User: What is the target, and where does the binder sit on it? The sequences are these.

Target: MPRRHLFVCTNPRASGKPACGPRGGDALAAAVQNLLIARGATDVLVTTCGCLGPCFDGPNAVVYPDAIWYAALEVSDAAGLVEHLIDGTPLAAKIADAPGTGSGS

Starting nanobody: QVKLEESGGGLVQAGRSLRLSCAASEHLSNIILMGWFRQAPGKERESVAVIMWSSAKTSYADSVKGRFTISRDNAKKTLYLQMNSLKPEDTAVYYCAARDEENPYRFSWGQGTQVTVSS

Computed backbone of the complex, before any changes:
Amino acid sequence: MPRRHLFVCTNPRASGKPACGPRGGDALAAAVQNLLIARGATDVLVTTCGCLGPCFDGPNAVVYPDAIWYAALEVSDAAGLVEHLIDGTPLAAKIADAPGTGSGS
Amino acid sequence: QVKLEESGGGLVQAGRSLRLSCAASEHLSNIILMGWFRQAPGKERESVAVIMWSSAKTSYADSVKGRFTISRDNAKKTLYLQMNSLKPEDTAVYYCAARDEENPYRFSWGQGTQVTVSS
Repeated sequence: MPRRHLFVCTNPRASGKPACGPRGGDALAAAVQNLLIARGATDVLVTTCGCLGPCFDGPNAVVYPDAIWYAALEVSDAAGLVEHLIDGTPLAAKIADAPGTGSGS
Repeated sequence: QVKLEESGGGLVQAGRSLRLSCAASEHLSNIILMGWFRQAPGKERESVAVIMWSSAKTSYADSVKGRFTISRDNAKKTLYLQMNSLKPEDTAVYYCAARDEENPYRFSWGQGTQVTVSS
């Protein structure tokens, strides 16, 4: 089991909402992977996946086991996500509720 | 259900300090993370600072790094935000938020406390 595991939404939705797919999620996951390789990190993982819920304002992601959800991610956030994976320091600017849970209930 | 109550807001001159407090209800079970968020008029709510409860790892927005300090008192289940060198741009309603084992997928929110920084 990895110490921490980042799951990045890459679902290519066509609903008129920002896509998590090739424009954002895949590029973000690749940036994270490249930084992990450069850091020699072998006990943490990044995985792309297709279904984390609605993709609003860029890609969503989650880090387990911390259960910290992120939204509106950009490729430039990769370094902060790597710090969460390696050191456990969350990327405060992008923390969000899990997709589909809403803020009002 | 988690209940959060903020205090310590007010009107303050630029360059001065404020300390915000957030009392968590005694029903808060196993805190995962707590944090401070803020919303200025006409802007989206933004993260200011967060603390992972068990590891005590902290993270700050770039705009407040070096000026604000988040801390906690585990025994009192109280979260603090020390805000130094305040600027007019820090004017906002400040919200305490928590995530615990009963509600691991979304934040519970306080009602907010107004901070107004005059020049």

Reply: The target is a (2Fe-2S) ferredoxin domain-containing protein from Myxococcota, possibly just one domain of it. The nanobody covers the strand region around target I68 and W69, and a mostly looped stretch from target D87 to A98. Each chain is numbered sequentially, with no antibody numbering scheme. All structures and outcomes here are predicted rather than measured.

User: What does the binder mutation I32L do in the first trial?

Reply: Binder I32, in CDR1, only grazes target D66 and I68. The variant ranks worse than the start. Leucine keeps no stable contact, so isoleucine's shape may suit this edge better.

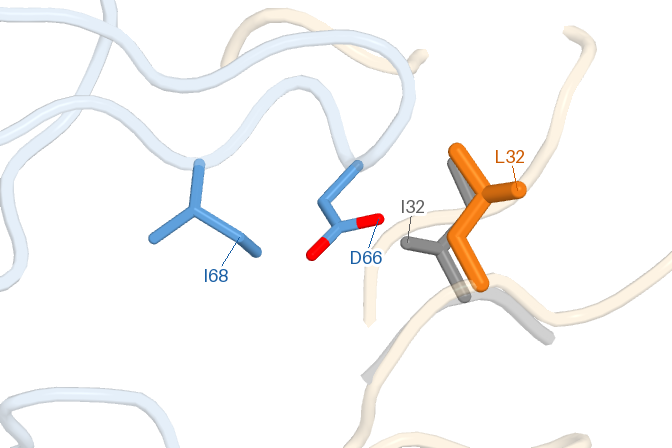
Close-up of I32L near target D66 and I68, with the old side chain gray, the new one orange and target residues blue. Dashes in these pictures mark polar contacts in a single prediction; the description keeps to bonds found in a majority of the models.

User: What about L28F, R99K and R106K together?

Reply: Binder L28, in CDR1, has no lasting contact. In CDR3, R99 hydrogen-bonds to the backbone of target A96 and forms a salt bridge with target D97, while R106 rests against that same aspartate. The trio ranks better and becomes the best design so far. F28 stays off the target, K99 only brushes target A67, I68, W69 and A96, and K106 keeps the D97 contact while adding packing and a backbone hydrogen bond with target T101. That new bond may help, but no single mutation can be credited.

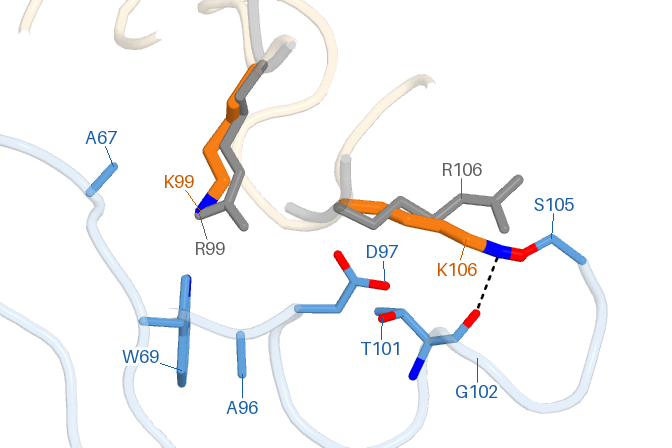
Close-up of R106K and R99K with target A67, W69, A96, D97 and T101.

User: How does A56G fare on that design?

Reply: Binder A56, in CDR2, has no regular contact with the target. The change is predicted to be neutral and is not kept. Glycine makes no contact either, so the methyl group probably matters little.

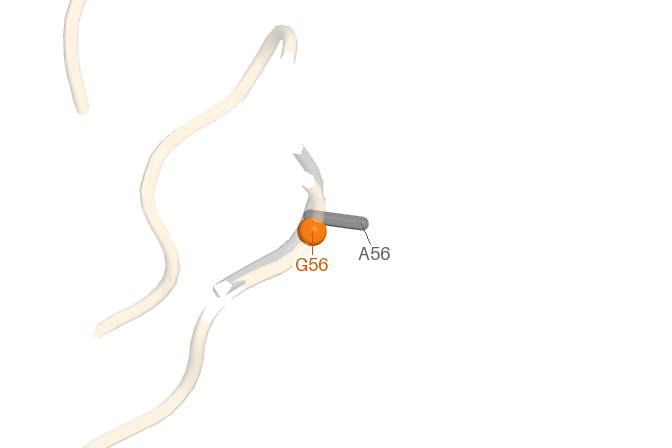
Close-up of A56G, with no target residue near enough to draw.

User: And M52L?

Reply: Binder M52, in CDR2, lies against target D66, I68 and P90. Leucine scores far below the best design so far. It retains I68 and P90 but loses D66, although binder K57 and K99 gain hydrogen bonds to the target backbone. Methionine's longer, unbranched chain probably spans this surface better.

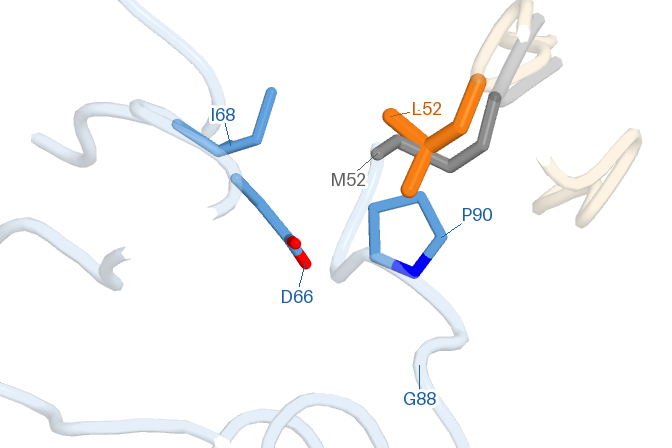
Close-up of M52L with target D66, I68, G88 and P90.

User: What happens with L33M, K99L and P104N?

Reply: Binder L33, in CDR1, contacts target I68. In CDR3, K99 has only its glancing contacts, and P104 skims target A67 and W69. The combination is predicted to be highly damaging. The nanobody docks differently, with M33 on target A38, L99 on target N34 and L35, and N104 without a steady partner. Which mutation causes the shift is unclear.

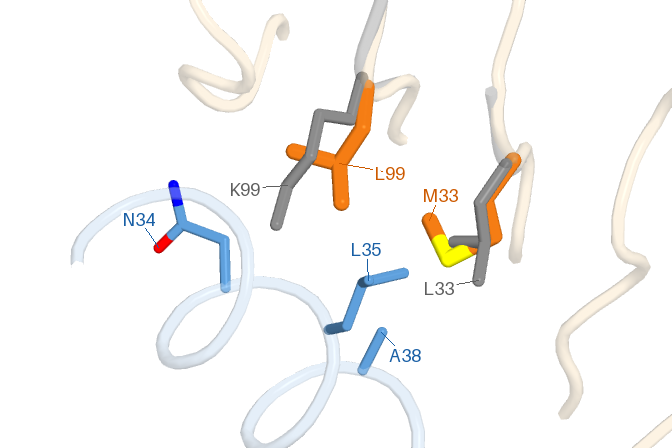
Overlay of the binders at K99L and L33M, with target N34, L35 and A38.

User: What if the only change is L33V?

Reply: This shortens the binder leucine that meets target I68. It is predicted to be advantageous and is carried forward. Valine still contacts I68, while binder K106 stops packing against target T101. The contacts do not explain the gain, though a compact hydrophobic side chain may fit more easily here.

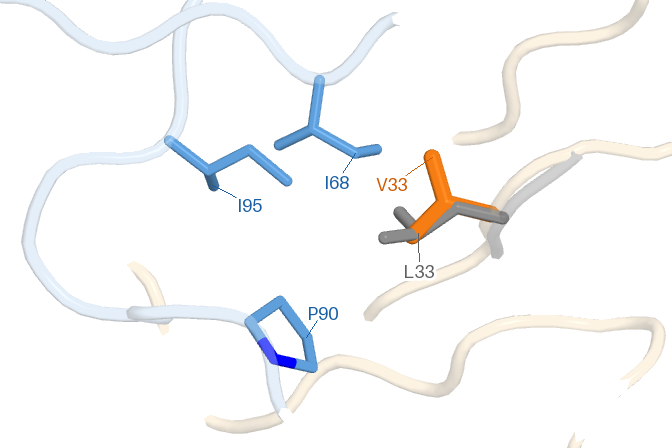
Close-up of L33V with target I68, P90 and I95.

User: How does T58P compare?

Reply: Binder T58, in CDR2, is only just in touch with target T89. Proline is predicted to be tolerated, ranking about the same, and is not adopted. It grazes T89 too, and binder K57 gains a hydrogen bond to the backbone of target D87. So marginal a contact probably leaves some freedom of choice.

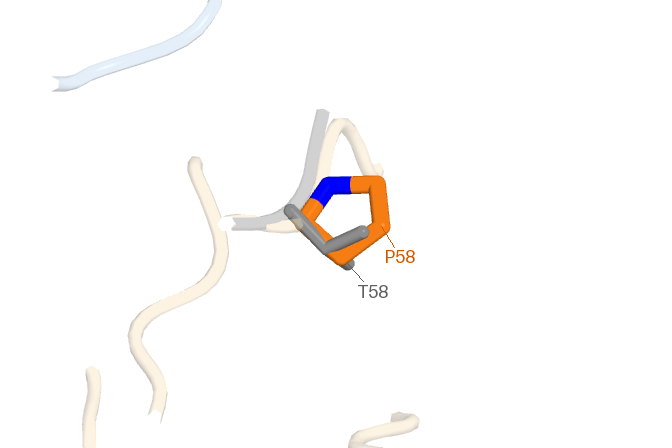
Close-up of T58P, with no target residue within drawing range.

User: And its neighbor, with K57Y?

Reply: Binder K57 lies against target D87 and G88 and forms a salt bridge with D87. The variant ranks far worse. No reliable binding arrangement is predicted. Tyrosine cannot supply the positive charge that complements the aspartate, which is a likely cause.

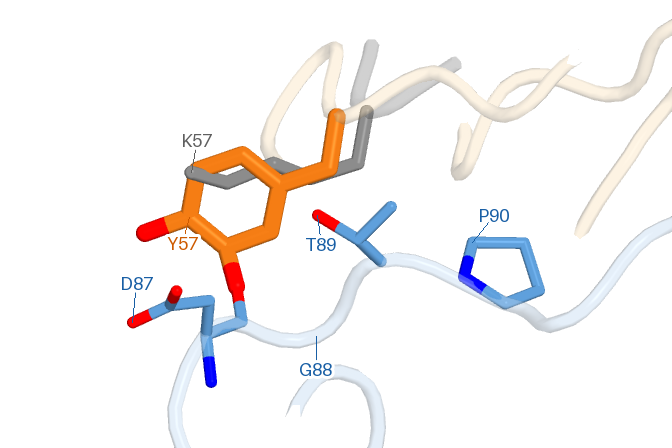
Close-up of K57Y with target D87, G88, T89 and P90.

User: What comes of pairing M52I with P104M?

Reply: Binder M52 bridges target D66, I68 and P90, while binder P104 lightly touches target A67 and W69. Together the mutations are predicted to be strongly deleterious. M104 settles against A67, but I52 loses D66, as leucine did. Binder K99 also loses a hydrogen bond to the A67 backbone that it makes in the best design so far. A branched residue at 52 may again be at fault, though P104M could contribute.

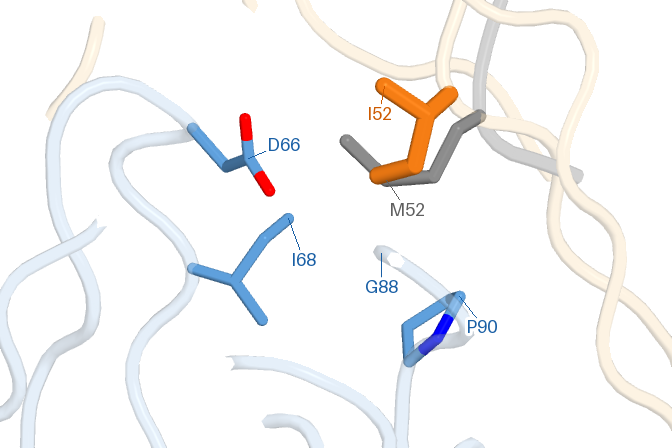
Close-up of M52I with target D66, I68, G88 and P90.

User: What about V33A, V50T and F107V?

Reply: Binder V33 meets target I68, and V50, in CDR2, meets target P90 and A92. Binder F107, in CDR3, covers target I95 and A96, and its backbone hydrogen-bonds to target D97. This trial scores far below the best design so far. The complex cannot be modelled with confidence. Shrinking two hydrophobic side chains and making a third polar plausibly removes too much nonpolar contact.

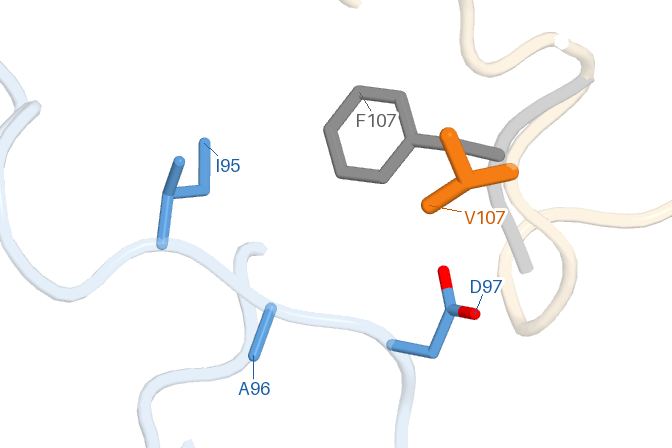
Overlay of the designs at F107V, with target I95, A96 and D97.

User: How do K99L and F107Y do together?

Reply: Binder K99 hydrogen-bonds to the backbone of target A67, and F107 sits along target I95 to D97. The pair ranks worse. The nanobody shifts to another pose, where both new residues contact target N34 and Y107 hydrogen-bonds to its backbone. Both variants with L99 relocate, suggesting that lysine helps hold the original pose, though neither isolates that mutation.

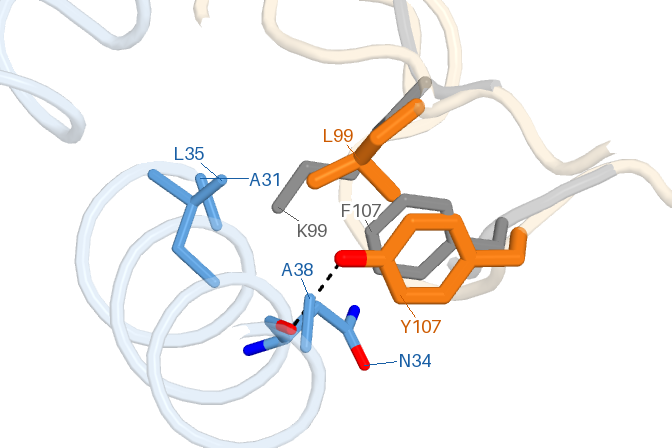
Overlay of the binders at F107Y and K99L, with target A31, N34, L35 and A38.

User: And K99T by itself?

Reply: It replaces the binder lysine that bonds to the target A67 backbone. The prediction is that this is very damaging. Threonine finds no stable contact, although binder K106 regains its packing on target T101. The position probably needs a long side chain with a hydrogen-bond donor at its tip, which neither threonine nor leucine offers.

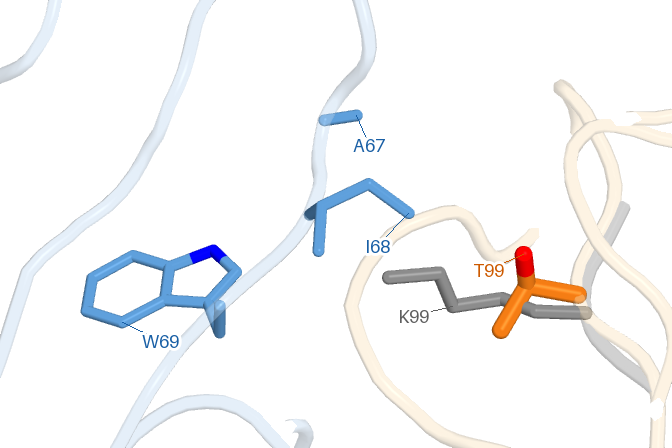
Close-up of K99T with target A67, I68 and W69.

User: What does S59F do?

Reply: Binder S59, in CDR2, nestles against target P90 and A92 and hydrogen-bonds to the backbone of both. With phenylalanine, the design ranks far worse. It has no dependable predicted pose. The ring lacks serine's hydroxyl and is probably too bulky for such a close approach to the loop.

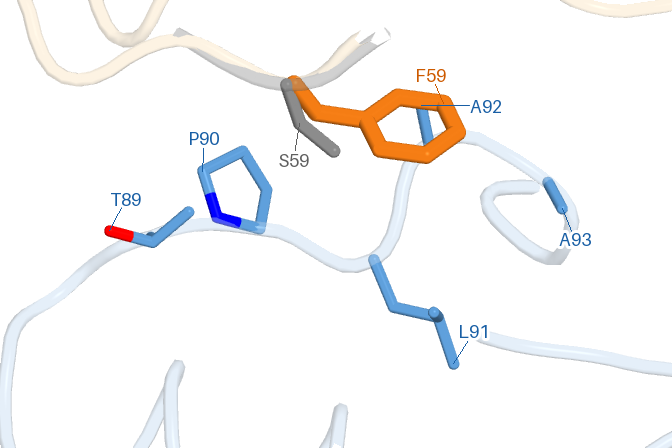
Overlay of the designs at S59F, with target T89, P90, L91, A92 and A93.

User: What about M52R, P104Y and Y105W?

Reply: Binder M52 contacts target D66, I68 and P90, and P104 grazes target A67 and W69. Binder Y105, in CDR3, lies against target W69 and A98 and shares a backbone-to-backbone hydrogen bond with A98. The set is predicted to be severely deleterious. No convincing placement emerges. Three larger residues may crowd the site, and arginine brings charge beside the nonpolar I68 and P90, but these effects cannot be separated.

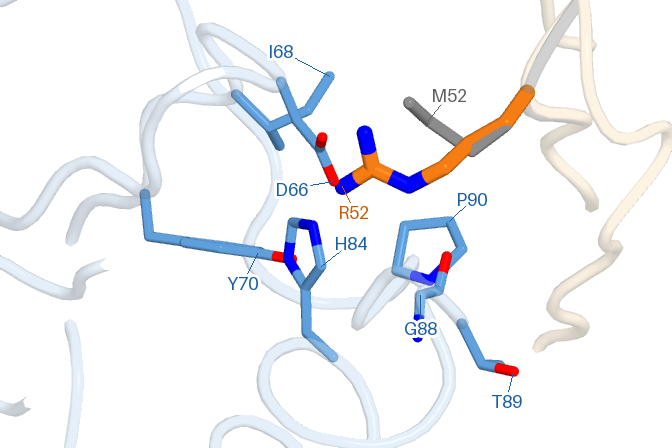
Overlay of the designs at M52R, with target D66, I68, G88, T89 and P90.

User: And T58S with D100G?

Reply: Binder T58 skims target T89, and binder D100, in CDR3, has no steady partner. The pair scores above the best design so far and replaces it. S58 grazes target T89 and P90, G100 makes no stable contact, and binder S59 loses its packing against P90 while keeping its hydrogen bonds. These contacts offer no clear explanation. Removing a negative charge may suit a site bearing several aspartates, or glycine may relax CDR3, but neither mutation is tested alone.

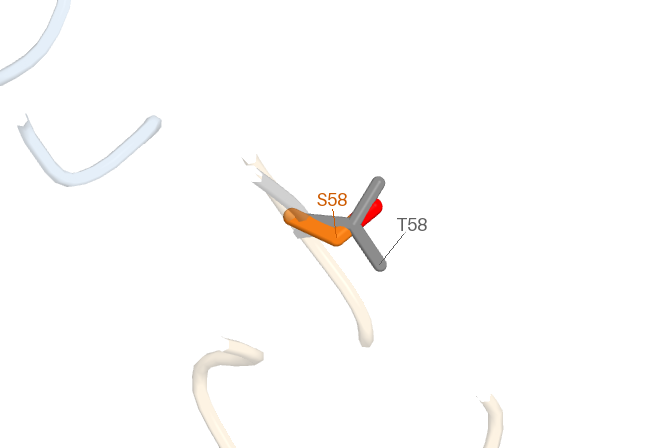
Close-up of T58S, with no target residue close enough to show.

User: How do I32M, Y105T and F107Y fare?

Reply: Binder I32 brushes target D66, A67 and I68. Binder Y105 covers target W69 and A98, and F107 covers target I95 and A96. The variant ranks far worse. Its position on the target is uncertain. Losing one aromatic ring and adding a hydroxyl to the other may disrupt CDR3 packing, with I32M's share unknown.

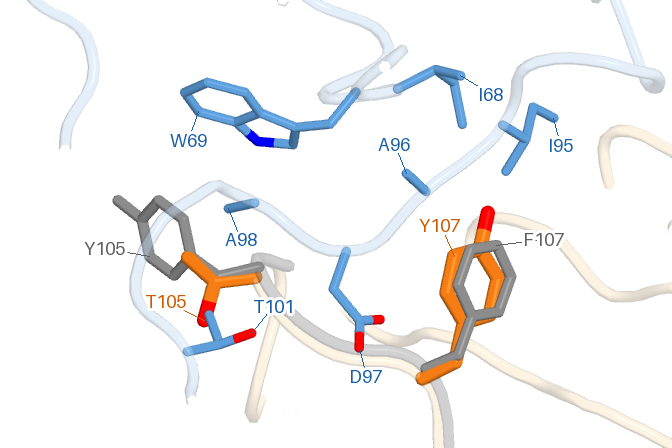
Close-up of F107Y and Y105T with target I68, W69, I95, A96, D97 and A98.

User: What happens with V33W?

Reply: Binder V33 rests on target I68. Tryptophan is predicted to be highly damaging. It keeps I68 and adds a hydrogen bond to the target D66 backbone, while binder V50 and S59 pick up packing on target I95 and P90, respectively. However, V50 loses target A92, binder K57 loses target G88, and binder K99 loses its bond to target A67. The large ring seems to push its neighbors out of place, consistent with valine outranking leucine here.

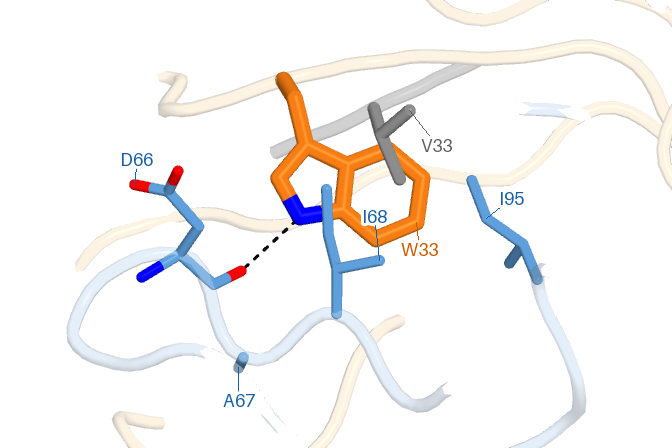
Close-up of V33W with target D66, A67, I68 and I95.

User: What about S58K, Y105L and F107T?

Reply: Binder S58 lightly touches target T89 and P90. Binder Y105 engages target W69 and A98, and F107 engages target I95 to D97. The result scores far below the best design so far. K58 only grazes T89, L105 keeps W69 but loses A98, and T107 hydrogen-bonds to D97 but gives up I95 and A96. Elsewhere, binder S59 regains packing on P90 but loses its bond to target A92, binder K99 loses target A67, and binder framework residue F37 loses I95. Removing both rings is a plausible cause, though S58K may contribute.

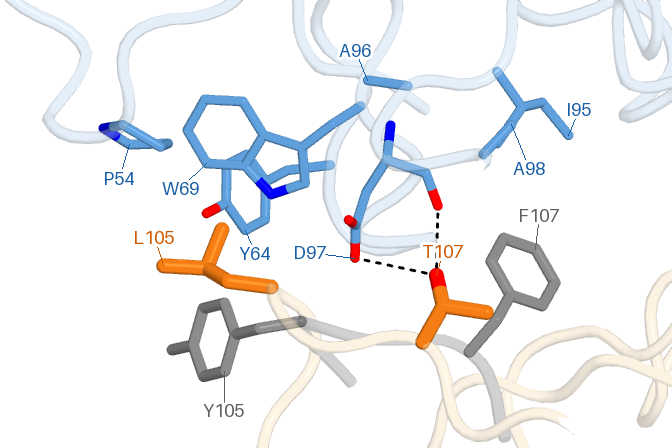
Close-up of Y105L and F107T with target Y64, W69, I95, A96, D97 and A98.

User: Which design is best overall?

Reply: The one carrying L28F, L33V, T58S, R99K, D100G and R106K. It ranks far better than the start, and its interface is predicted with confidence.

Final nanobody: QVKLEESGGGLVQAGRSLRLSCAASEHFSNIIVMGWFRQAPGKERESVAVIMWSSAKSSYADSVKGRFTISRDNAKKTLYLQMNSLKPEDTAVYYCAAKGEENPYKFSWGQGTQVTVSS

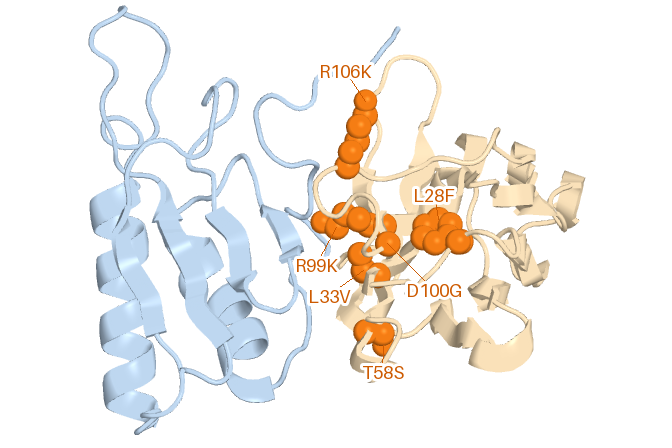
The whole final complex, with the target pale blue, the binder pale orange and side chains that differ from the start as orange spheres.

User: So what does this target want from a binder?

Reply: The predictions favor well-fitted hydrophobic contacts: compact binder V33 on target I68, and long, unbranched binder M52 across target D66, I68 and P90. They also favor three polar anchors on the binder: positive K57 at target D87, small S59 bonding to the backbone of target P90 and A92, and long K99 reaching the target A67 backbone.

Aromatic binder Y105 and F107 appear worth keeping against target W69 and I95 to A98, although they only change alongside other residues. The modelled interface also uses binder V50 on target P90 and A92, K106 on target D97, and framework F37 and S47 at target I95 and A92, respectively.

Binder positions 56 and 58 look more permissive. The predictions argue against bulky rings at 33 or 59, branching at 52, losing the charge at 57, and shortening the side chain at 99.